The target is a DUF47 domain-containing protein from Brevibacterium.

Target sequence: MRLRRTPQDTQLFARCTELAELIQGCNLVLAELSGIPADARQQAGARMQELTDQADAALGAITRQLRENYITPLDRGDFFALADHLREVCYQLESVSFAMTSQVFDELPAGVPEMLAVLSHQSDQTLRMTRRLQGHYDQWDYVETMDRLHLRAISLSQSIADAVPLSRRGLTYTAASMQLASSFTQASASFKDVGRIAAAIALKES

Starting nanobody, numbered sequentially along the chain: QVQLVESGGGLVQPGRSLRLSCAASGYDITFSRMAWYRQAPGKQRELVASINFFGSTDYADSVKGRFTISRDNGKNTVYLQMNSLKPEDTAVYYCNVRPHDYWGQGTQVTVSS

Here is the predicted structure of the unmutated complex.
Amino acid sequence: MRLRRTPQDTQLFARCTELAELIQGCNLVLAELSGIPADARQQAGARMQELTDQADAALGAITRQLRENYITPLDRGDFFALADHLREVCYQLESVSFAMTSQVFDELPAGVPEMLAVLSHQSDQTLRMTRRLQGHYDQWDYVETMDRLHLRAISLSQSIADAVPLSRRGLTYTAASMQLASSFTQASASFKDVGRIAAAIALKES
Amino acid sequence: QVQLVESGGGLVQPGRSLRLSCAASGYDITFSRMAWYRQAPGKQRELVASINFFGSTDYADSVKGRFTISRDNGKNTVYLQMNSLKPEDTAVYYCNVRPHDYWGQGTQVTVSS
């Protein structure tokens, strides 16, 4: 059976790409936070709420279009799950930004630039996946990449956790550093969850 | 209160140029995808050009090479430079903000001999 591309179908996929663009916006804010003094981080991080508000609006727009269209290009449950998990990545990146703004961090812990690089790579690959999704439902290279990058995020988080007690900076610094390491792992896991939805789509559409 | 105000439309001869502006108020466009749509009489509204917040652009085939979308986030404004205008470019041009789907009221562009 030949699938016909319609303007409504193209718009749905474009809105998923726009969610992935918002994820990249979140990564730009995290990169900014890593490069500024501690006393500026809280105000710079406030932009994350604007991005999560836009992610909510994007999901709302997708949900309305799914309700209005009798025929959709994919299972409407899978499309909704994909969009909802893309939005959830934005919220997880916001949690990272909150952890980075802790006043106990005069300097951010060693390993933060490497973790941000992992999240940025996951973000770039997610954007590429959304751009290709219409007509290319078998994105197995994306699924494998999300899994591999999540394992690297776990390894980097463990390295941060191992180094923090040796810093001898006290209990408050240790607690904030562990929160930050956990937030990086959870953000990376949210990309892996998007990969799980992409795998489900690939299995159904093959 | 979000407002998008288009300006720069008018009547021009074929081959001439116009520059459209869309000034946003009550909404910061910095992280939004901005777009220009047009609607000719009796036709459906169609995408003309869009620009994401990284500056990456996309164009309808009928306008590629003639139209250029740009943004100035400092002025909260989006532009459409329209060169080598043709009679088939005659339409009401609308500014759009994604994902909220805010729309302007439109500006008329008429290309006639």
């Amino acid at each position: 059976m030949r699938l016909r591309r319609t303007p409504q179908d193209t718009q749905l996929f474009a809105r998923c790409t726009e969610l992935a663009e918002l994820i990249q916006g979140c990564n730009l804010v995290l990169a900014e936070l890593s490069g500024i003094p501690a006393d500026a981080r809280q105000q710079a991080g406030a932009r994350m709420q604007e991005l999560t508000d836009q992610a909510d609006a994007a999901l709302g727009a997708i949900t309305r279009q799914l309700r209005e269209n009798y025929i959709t290009p994919l299972d409407r449950g899978d499309f909704f799950a994909l969009a909802d998990h893309l939005r959830e990545v934005c919220y997880q990146l916001e949690s990272v930004s909150f952890a980075m703004t802790s006043q106990v961090f005069d300097e951010l812990p060693a390993g933060v630039p490497e973790m941000l690089a992992v999240l940025s790579h996951q973000s770039d690959q997610t954007l590429r996946m959304t751009r290709r999704l219409q007509g290319h439902y078998d994105q197995w290279d994306y699924v494998e990449t999300m899994d591999r990058l999540h394992l690297r995020a776990i390894s980097l988080s463990q390295s941060i956790a191992d180094a923090v007690p040796l810093s001898r900076r006290g209990l408050t610094y240790t607690a904030a550093s562990m929160q930050l390491a956990s937030s990086f792992t959870q953000a990376s896991a949210s990309f892996k969850d998007v990969g799980r939805i992409a795998a489900a789509i690939a299995l159904k559409e093959s | 209160q979000v407002q998008l105000v288009e300006s720069g439309g008018g009547l021009v001869q074929p081959g001439r140029s116009l520059r459209l502006s869309c000034a946003a108020s009550g909404y910061d466009i910095t992280f939004s995808r901005m777009a220009w749509y047009r609607q000719a009489p009796g036709k459906q509204r169609e995408l003309v050009a869009s620009i994401n917040f990284f500056g990456s652009t996309d164009y309808a085939d009928s306008v590629k090479g003639r139209f250029t979308i740009s943004r100035d986030n400092g002025k909260n404004t989006v532009y459409l430079q329209m060169n080598s205008l043709k009679p088939e470019d005659t339409a009401v041009y609308y500014c759009n903000v994604r994902p909220h789907d805010y729309w302007g009221q439109g500006t008329q562009v008429t290309v006639s001999s």

Nothing here was measured in a lab: every structure is computed, and each effect is judged from the predicted interface.

## Candidate 1: positions 31 and 99

Problem: The starting nanobody is the baseline. How does it fare with leucine in place of Phe31 in CDR1 and serine in place of Pro99 in CDR3?

Solution: It ranks worse, and the baseline stays. Phe31 lies against the target's Gly25, Arg47 and Leu51, while Pro99 rests on its Gln54, Ala57 and Ala58. Both replacements offer less nonpolar surface, and serine also loosens the backbone. The candidate has no reliable modelled position on the target, and either edit could be responsible.

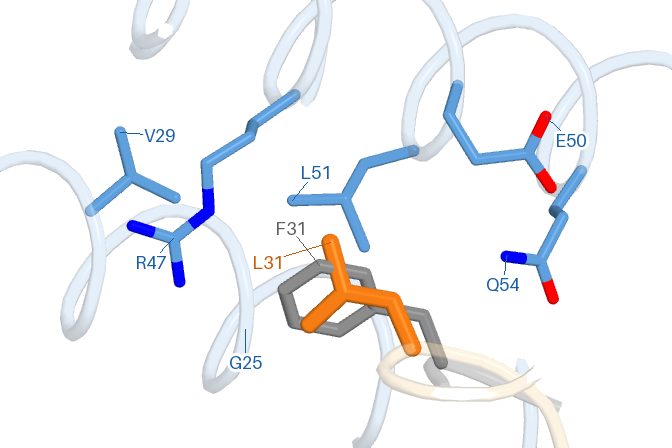
Leucine in place of Phe31 near target Gly25, Arg47 and Leu51, with the old side chain gray, the new one orange and target residues blue. Only one of the repeated predictions is pictured each time, with dashes for its possible hydrogen bonds; some don't hold up in repeat predictions, and the text doesn't count them.

## Candidate 2: positions 31 and 100

Problem: What happens with tyrosine in place of both Phe31 and CDR3's His100?

Solution: Predicted binding is greatly improved, and this becomes the baseline. Tyr31 leaves the target's Gly25 but keeps Arg47 and Leu51, and its backbone now hydrogen-bonds to target Gln54, as does the neighbouring binder residue Ser32. Tyr100 covers target Gln54 and Ala57, as histidine did, with a larger ring. Firmer engagement around Gln54 may explain the gain, though neither edit can claim it alone.

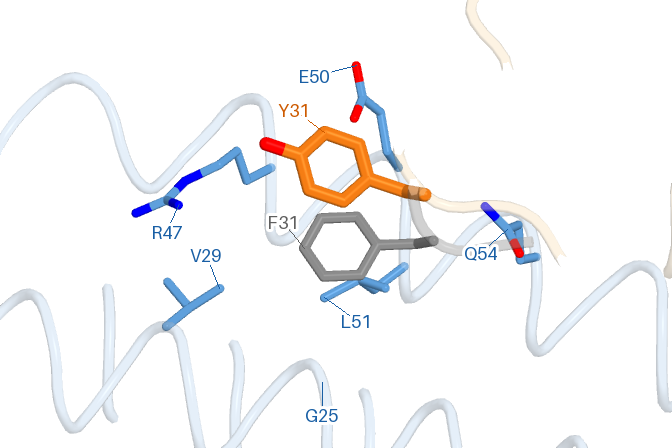
Tyrosine in place of Phe31, with target Arg47, Leu51 and Gln54.

## Candidate 3: positions 31, 52 and 54

Problem: Take tryptophan in place of Tyr31 and, in CDR2, serine in place of Asn52 and leucine in place of Phe54. Where does this rank?

Solution: It scores above the baseline and replaces it. The broad Trp31 ring reaches target Gly25 while preserving tyrosine's contacts, and the binder's Phe53 gains contact with target Leu22. Ser52 only grazes target Glu21, to which asparagine hydrogen-bonded, and Leu54 keeps target Gln24 but lets go of Leu28. The added nonpolar packing may outweigh these losses.

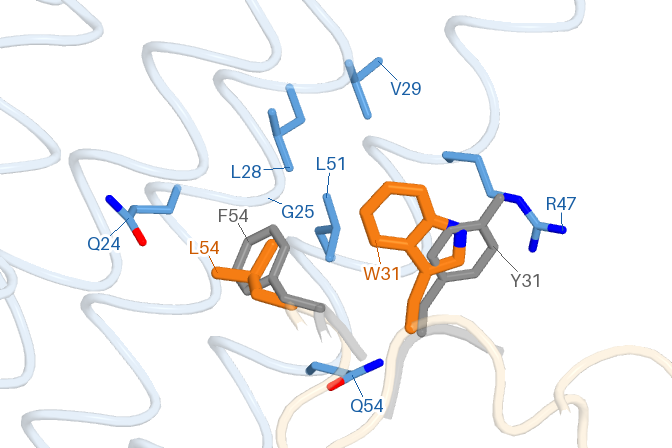
Tryptophan in place of Tyr31 and leucine in place of Phe54, with target Gln24, Gly25, Leu28 and Leu51.

## Candidate 4: positions 33 and 99

Problem: What comes of tyrosine in place of CDR1's Arg33, together with glutamine in place of Pro99?

Solution: The candidate ranks far worse and is set aside. In the baseline, Arg33 leans on target Glu18 and forms a salt bridge with Glu21, a charge pairing tyrosine cannot supply. Glutamine meanwhile removes proline's rigid ring. No dependable bound arrangement emerges, so both explanations remain inferences.

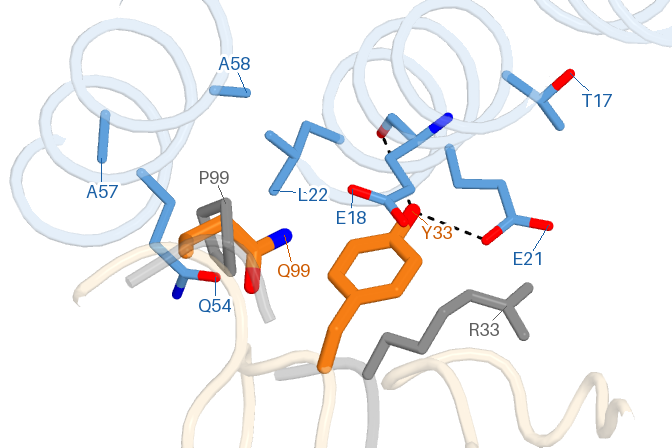
Tyrosine in place of Arg33 and glutamine in place of Pro99, with target Glu18, Glu21, Gln54 and Ala58.

## Candidate 5: positions 31, 98 and 100

Problem: How does the baseline respond to tyrosine in place of Trp31, with lysine in place of both Arg98 and Tyr100 in CDR3?

Solution: Predicted binding is sharply reduced, so no edit is kept. Lys98 loses arginine's salt bridge to target Glu18 yet stays near the like-charged Arg15. Lys100 touches target Ala57 but no longer Gln54. Tyr31 picks up target Glu50 while losing Gly25 and the backbone bond to Gln54, although the binder's Tyr27 gains a hydrogen bond to Gln54. Tyr31 served in an earlier baseline, which casts more suspicion on the lysines.

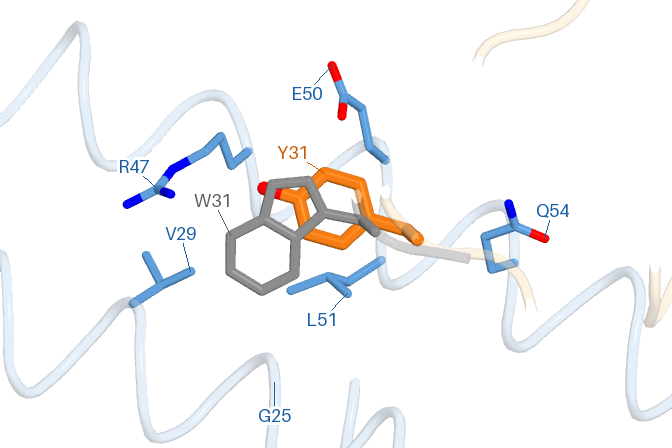
Tyrosine in place of Trp31, with target Gly25, Arg47, Glu50, Leu51 and Gln54.

## Candidate 6: positions 31 and 53

Problem: What is the effect of glutamine in place of Trp31 and asparagine in place of CDR2's Phe53?

Solution: It scores far below the baseline and is dropped. Trp31 and Phe53 meet over target Gly25, whose lack of a side chain leaves room on the helix surface, and they cover target Leu51 and Leu22 respectively. Polar amides probably suit this greasy patch poorly, though the modelled placement is too uncertain to show it.

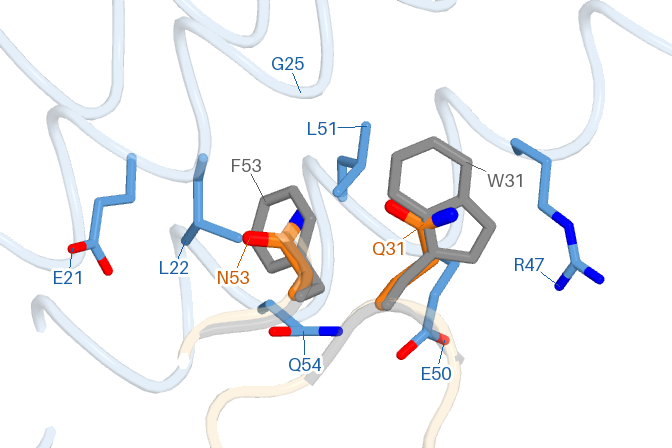
Glutamine in place of Trp31 and asparagine in place of Phe53, laid onto the earlier design's pose beside target Leu22, Gly25 and Leu51.

## Candidate 7: positions 54 and 100

Problem: Where do phenylalanine in place of Leu54 and tryptophan in place of Tyr100 leave the design?

Solution: It underperforms in silico by a wide margin, and the baseline holds. Phe54 sits on target Glu21, whereas leucine sat on Gln24. Trp100 keeps target Gln54 and Ala57 and adds Asp53. These contacts do not explain so large a drop. Earlier baselines carried Phe54, so tryptophan's bulk is the likelier, though unproven, cause.

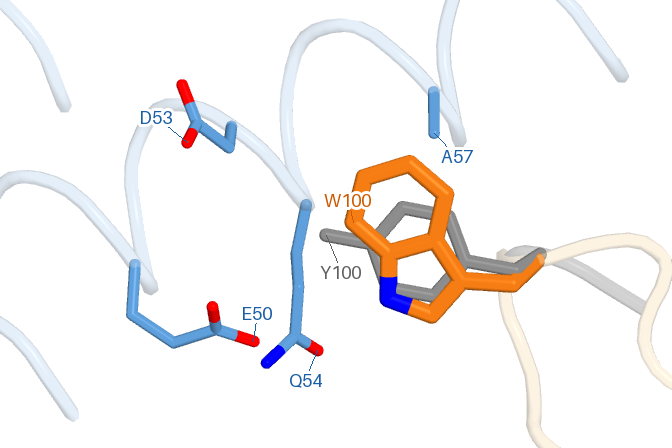
Tryptophan in place of Tyr100, with target Asp53, Gln54 and Ala57.

## Candidate 8: positions 27, 33 and 52

Problem: What follows from phenylalanine in place of CDR1's Tyr27 and glycine in place of both Arg33 and Ser52?

Solution: The result ranks far worse and is not carried forward. Phenylalanine lacks the hydroxyl that lets Tyr27 hydrogen-bond to target Glu50. Gly33 cannot pair with target Glu21, and Gly52 removes a side chain that only brushed it. With no trustworthy complex to inspect, lost polar contacts and floppier loops are both plausible causes.

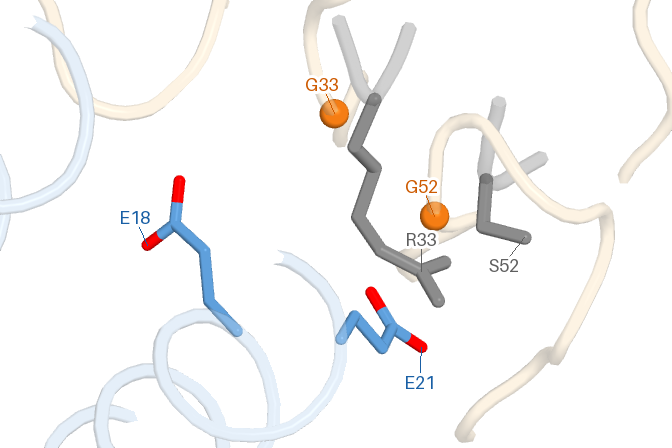
Glycine in place of Arg33 and Ser52, with target Glu18 and Glu21.

## Candidate 9: positions 56 and 99

Problem: How about alanine in place of CDR2's Ser56, with glutamine in place of Pro99?

Solution: Predicted binding is essentially unchanged, and the baseline remains. Ala56, like serine, skims target Arg131, and also grazes Glu21. Gln99 gives up target Ala57, keeps Gln54 and Ala58, and hydrogen-bonds to Arg15 and Glu18. The binder's Tyr27, Trp31 and Arg98 gain packing against target Glu50, Leu28 and Glu18 respectively, but its Asp101 loses a salt bridge to Arg15. Gains and losses appear to cancel. Since Gln99 is tolerated here, the Arg33 edit probably drove candidate 4's decline.

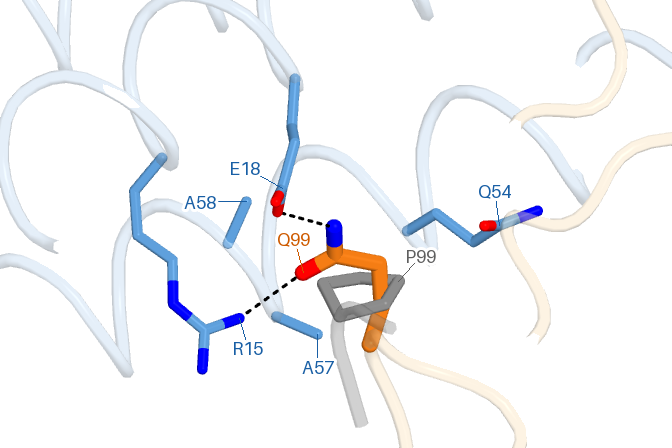
Glutamine in place of Pro99, with target Arg15, Glu18, Gln54 and Ala58.

## Candidate 10: positions 54, 98 and 100

Problem: Consider isoleucine in place of Leu54, lysine in place of Arg98 and tryptophan in place of Tyr100. How do they score?

Solution: They score far below the baseline and are discarded. No convincing docking is found. Isoleucine reshapes the side chain that met target Gln24, and tryptophan enlarges the ring over Gln54 and Ala57. Lysine keeps the charge but lacks arginine's reach and forked tip, which may matter for pairing with target Glu18.

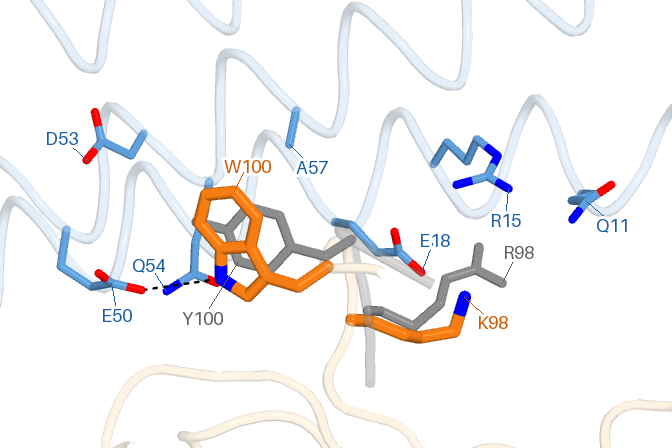
Tryptophan in place of Tyr100 and lysine in place of Arg98, with target Arg15, Glu18, Gln54 and Ala57.

## Candidate 11: positions 98 and 99

Problem: What if CDR3 carries methionine in place of Arg98 and lysine in place of Pro99?

Solution: Predicted binding is heavily reduced, leaving the baseline as it is. Methionine would ease repulsion from target Arg15 but forfeit the salt bridge to Glu18. Lysine brings a long, charged chain to where proline met target Ala57 and Ala58. Either might hurt, and the pose is too unsettled to tell.

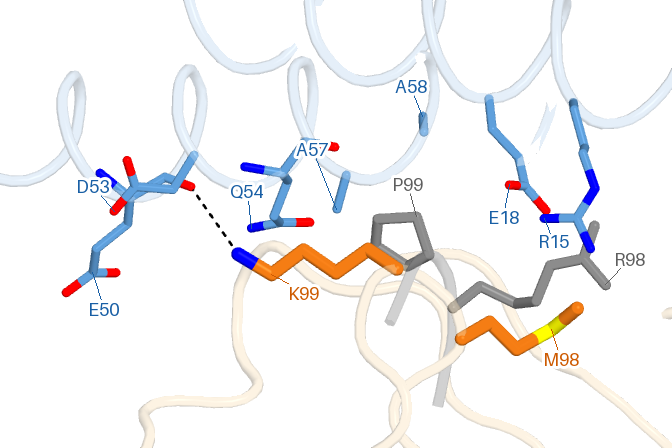
Lysine in place of Pro99 and methionine in place of Arg98, with target Arg15, Glu18, Ala57 and Ala58.

## Candidate 12: positions 31 and 99

Problem: How does glutamine in place of Trp31 combine with tyrosine in place of Pro99?

Solution: The pair ranks far worse and is not kept. Glutamine again withdraws nonpolar cover from target Gly25, Arg47 and Leu51. Tyrosine's wide ring may crowd target Ala57 and Ala58, where proline and the flexible glutamine both found room. No reliable structure is available to check this.

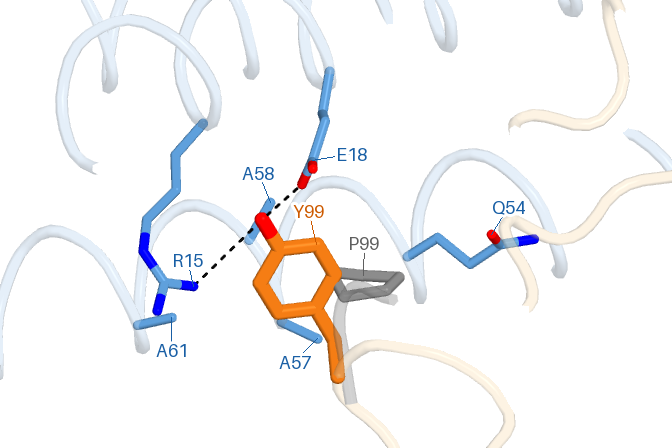
Tyrosine in place of Pro99, with target Gln54, Ala57 and Ala58.

## Candidate 13: positions 52 and 98

Problem: What do tyrosine in place of Ser52 and glutamate in place of Arg98 do?

Solution: The design underperforms badly in silico, so the baseline stands. Glu98 could attract target Arg15, but it would repel Glu18, arginine's salt-bridge partner. Tyr52 adds bulk near target Glu21, which serine scarcely reached. The binder's position is left in doubt, and the two effects cannot be separated.

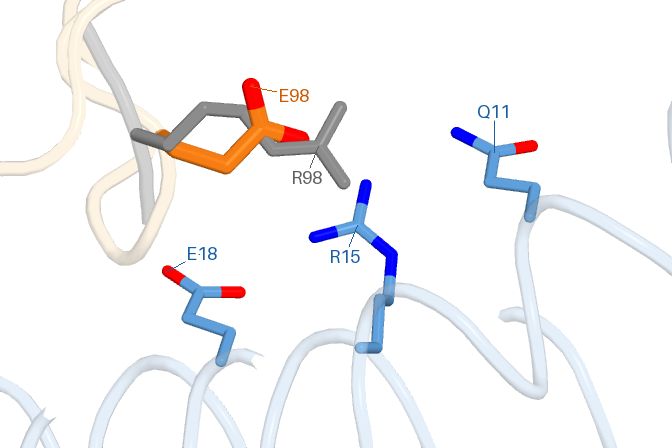
Glutamate in place of Arg98, with target Arg15 and Glu18.

## Candidate 14: positions 33 and 52

Problem: Where does the design land with glycine in place of Arg33 and glutamine in place of Ser52?

Solution: It scores far below the baseline and is passed over. Glutamine could in principle hydrogen-bond to target Glu21, but it cannot replace the positive charge Arg33 held beside Glu18 and Glu21. As with the other candidates lacking Arg33, no credible complex forms in the prediction, suggesting that this charge matters.

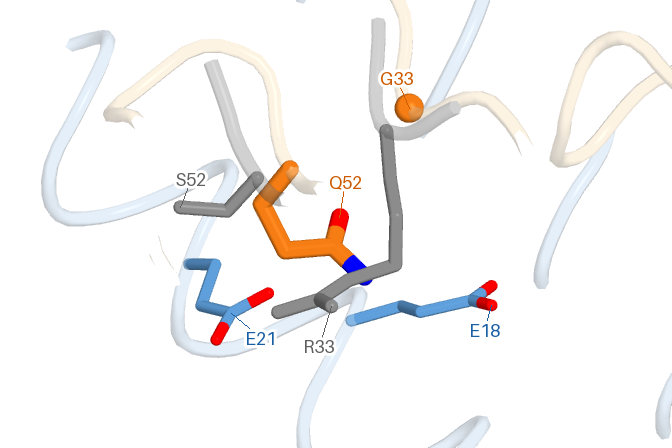
Glutamine in place of Ser52 and glycine in place of Arg33, with target Glu18 and Glu21.

## Candidate 15: positions 31 and 34

Problem: What results from leucine in place of Trp31 and valine in place of Met34, both in CDR1?

Solution: It outperforms the baseline in silico and takes its place. Leu31 trades target Gly25 for Glu50, retaining Arg47, Leu51 and the backbone bond to Gln54. The binder's Phe53 now reaches target Leu51, perhaps using space tryptophan vacated, and its Tyr27 hydrogen-bonds to Gln54. Neither methionine nor valine at 34 makes lasting contact with the target, so any effect there is probably indirect. Leu31 also appeared in candidate 1, whose decline may therefore reflect Ser99 or the different surrounding residues.

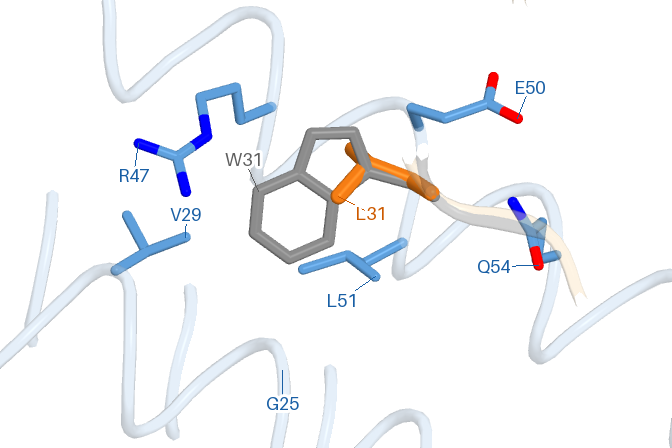
Leucine in place of Trp31, with target Arg47, Glu50, Leu51 and Gln54.

## What the predictions favor

Candidate 15 is the best design overall, ranking far above the start with a confidently predicted interface. It carries forward Leu31, Val34, Ser52, Leu54 and Tyr100.

Final sequence: QVQLVESGGGLVQPGRSLRLSCAASGYDITLSRVAWYRQAPGKQRELVASISFLGSTDYADSVKGRFTISRDNGKNTVYLQMNSLKPEDTAVYYCNVRPYDYWGQGTQVTVSS

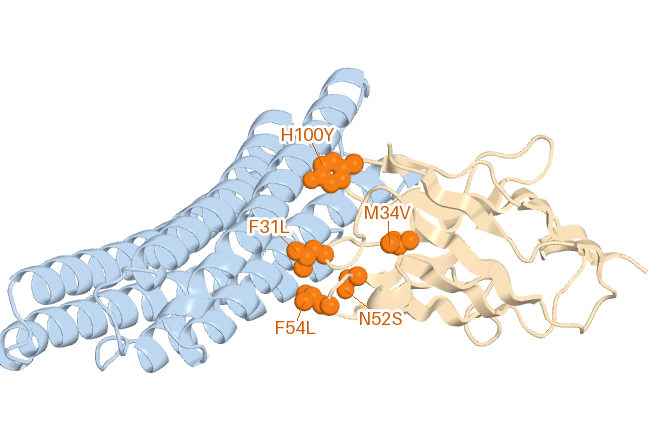
The whole final complex, with the target pale blue, the binder pale orange and side chains that differ from the start as orange spheres.

Since the edits always came in groups, each preference is an inference. The predictions favor nonpolar cover for the target's helical patch around Leu22, Gly25 and Leu51, supplied by binder Phe53 and leucine or an aromatic ring at 31. They favor arginines at binder positions 33 and 98, paired with target Glu21 and Glu18, while binder Asp101 meets Arg15.

Target Gln54 takes hydrogen bonds from the binder's Tyr27, Ser32 and position 31 backbone, and Tyr27 also bonds to Glu50. Binder Tyr100 and Pro99 pack over Gln54 and Ala57, with glutamine tolerated at 99. In CDR2, a small Ser52 suffices, Leu54 rests on target Glu21 and Gln24, and Ser56 hydrogen-bonds to Arg131.

The predictions argue against replacing either arginine, even with lysine at 98, and against polar amides at 31 and 53, lysine or tryptophan at 100, and serine, lysine or tyrosine at 99.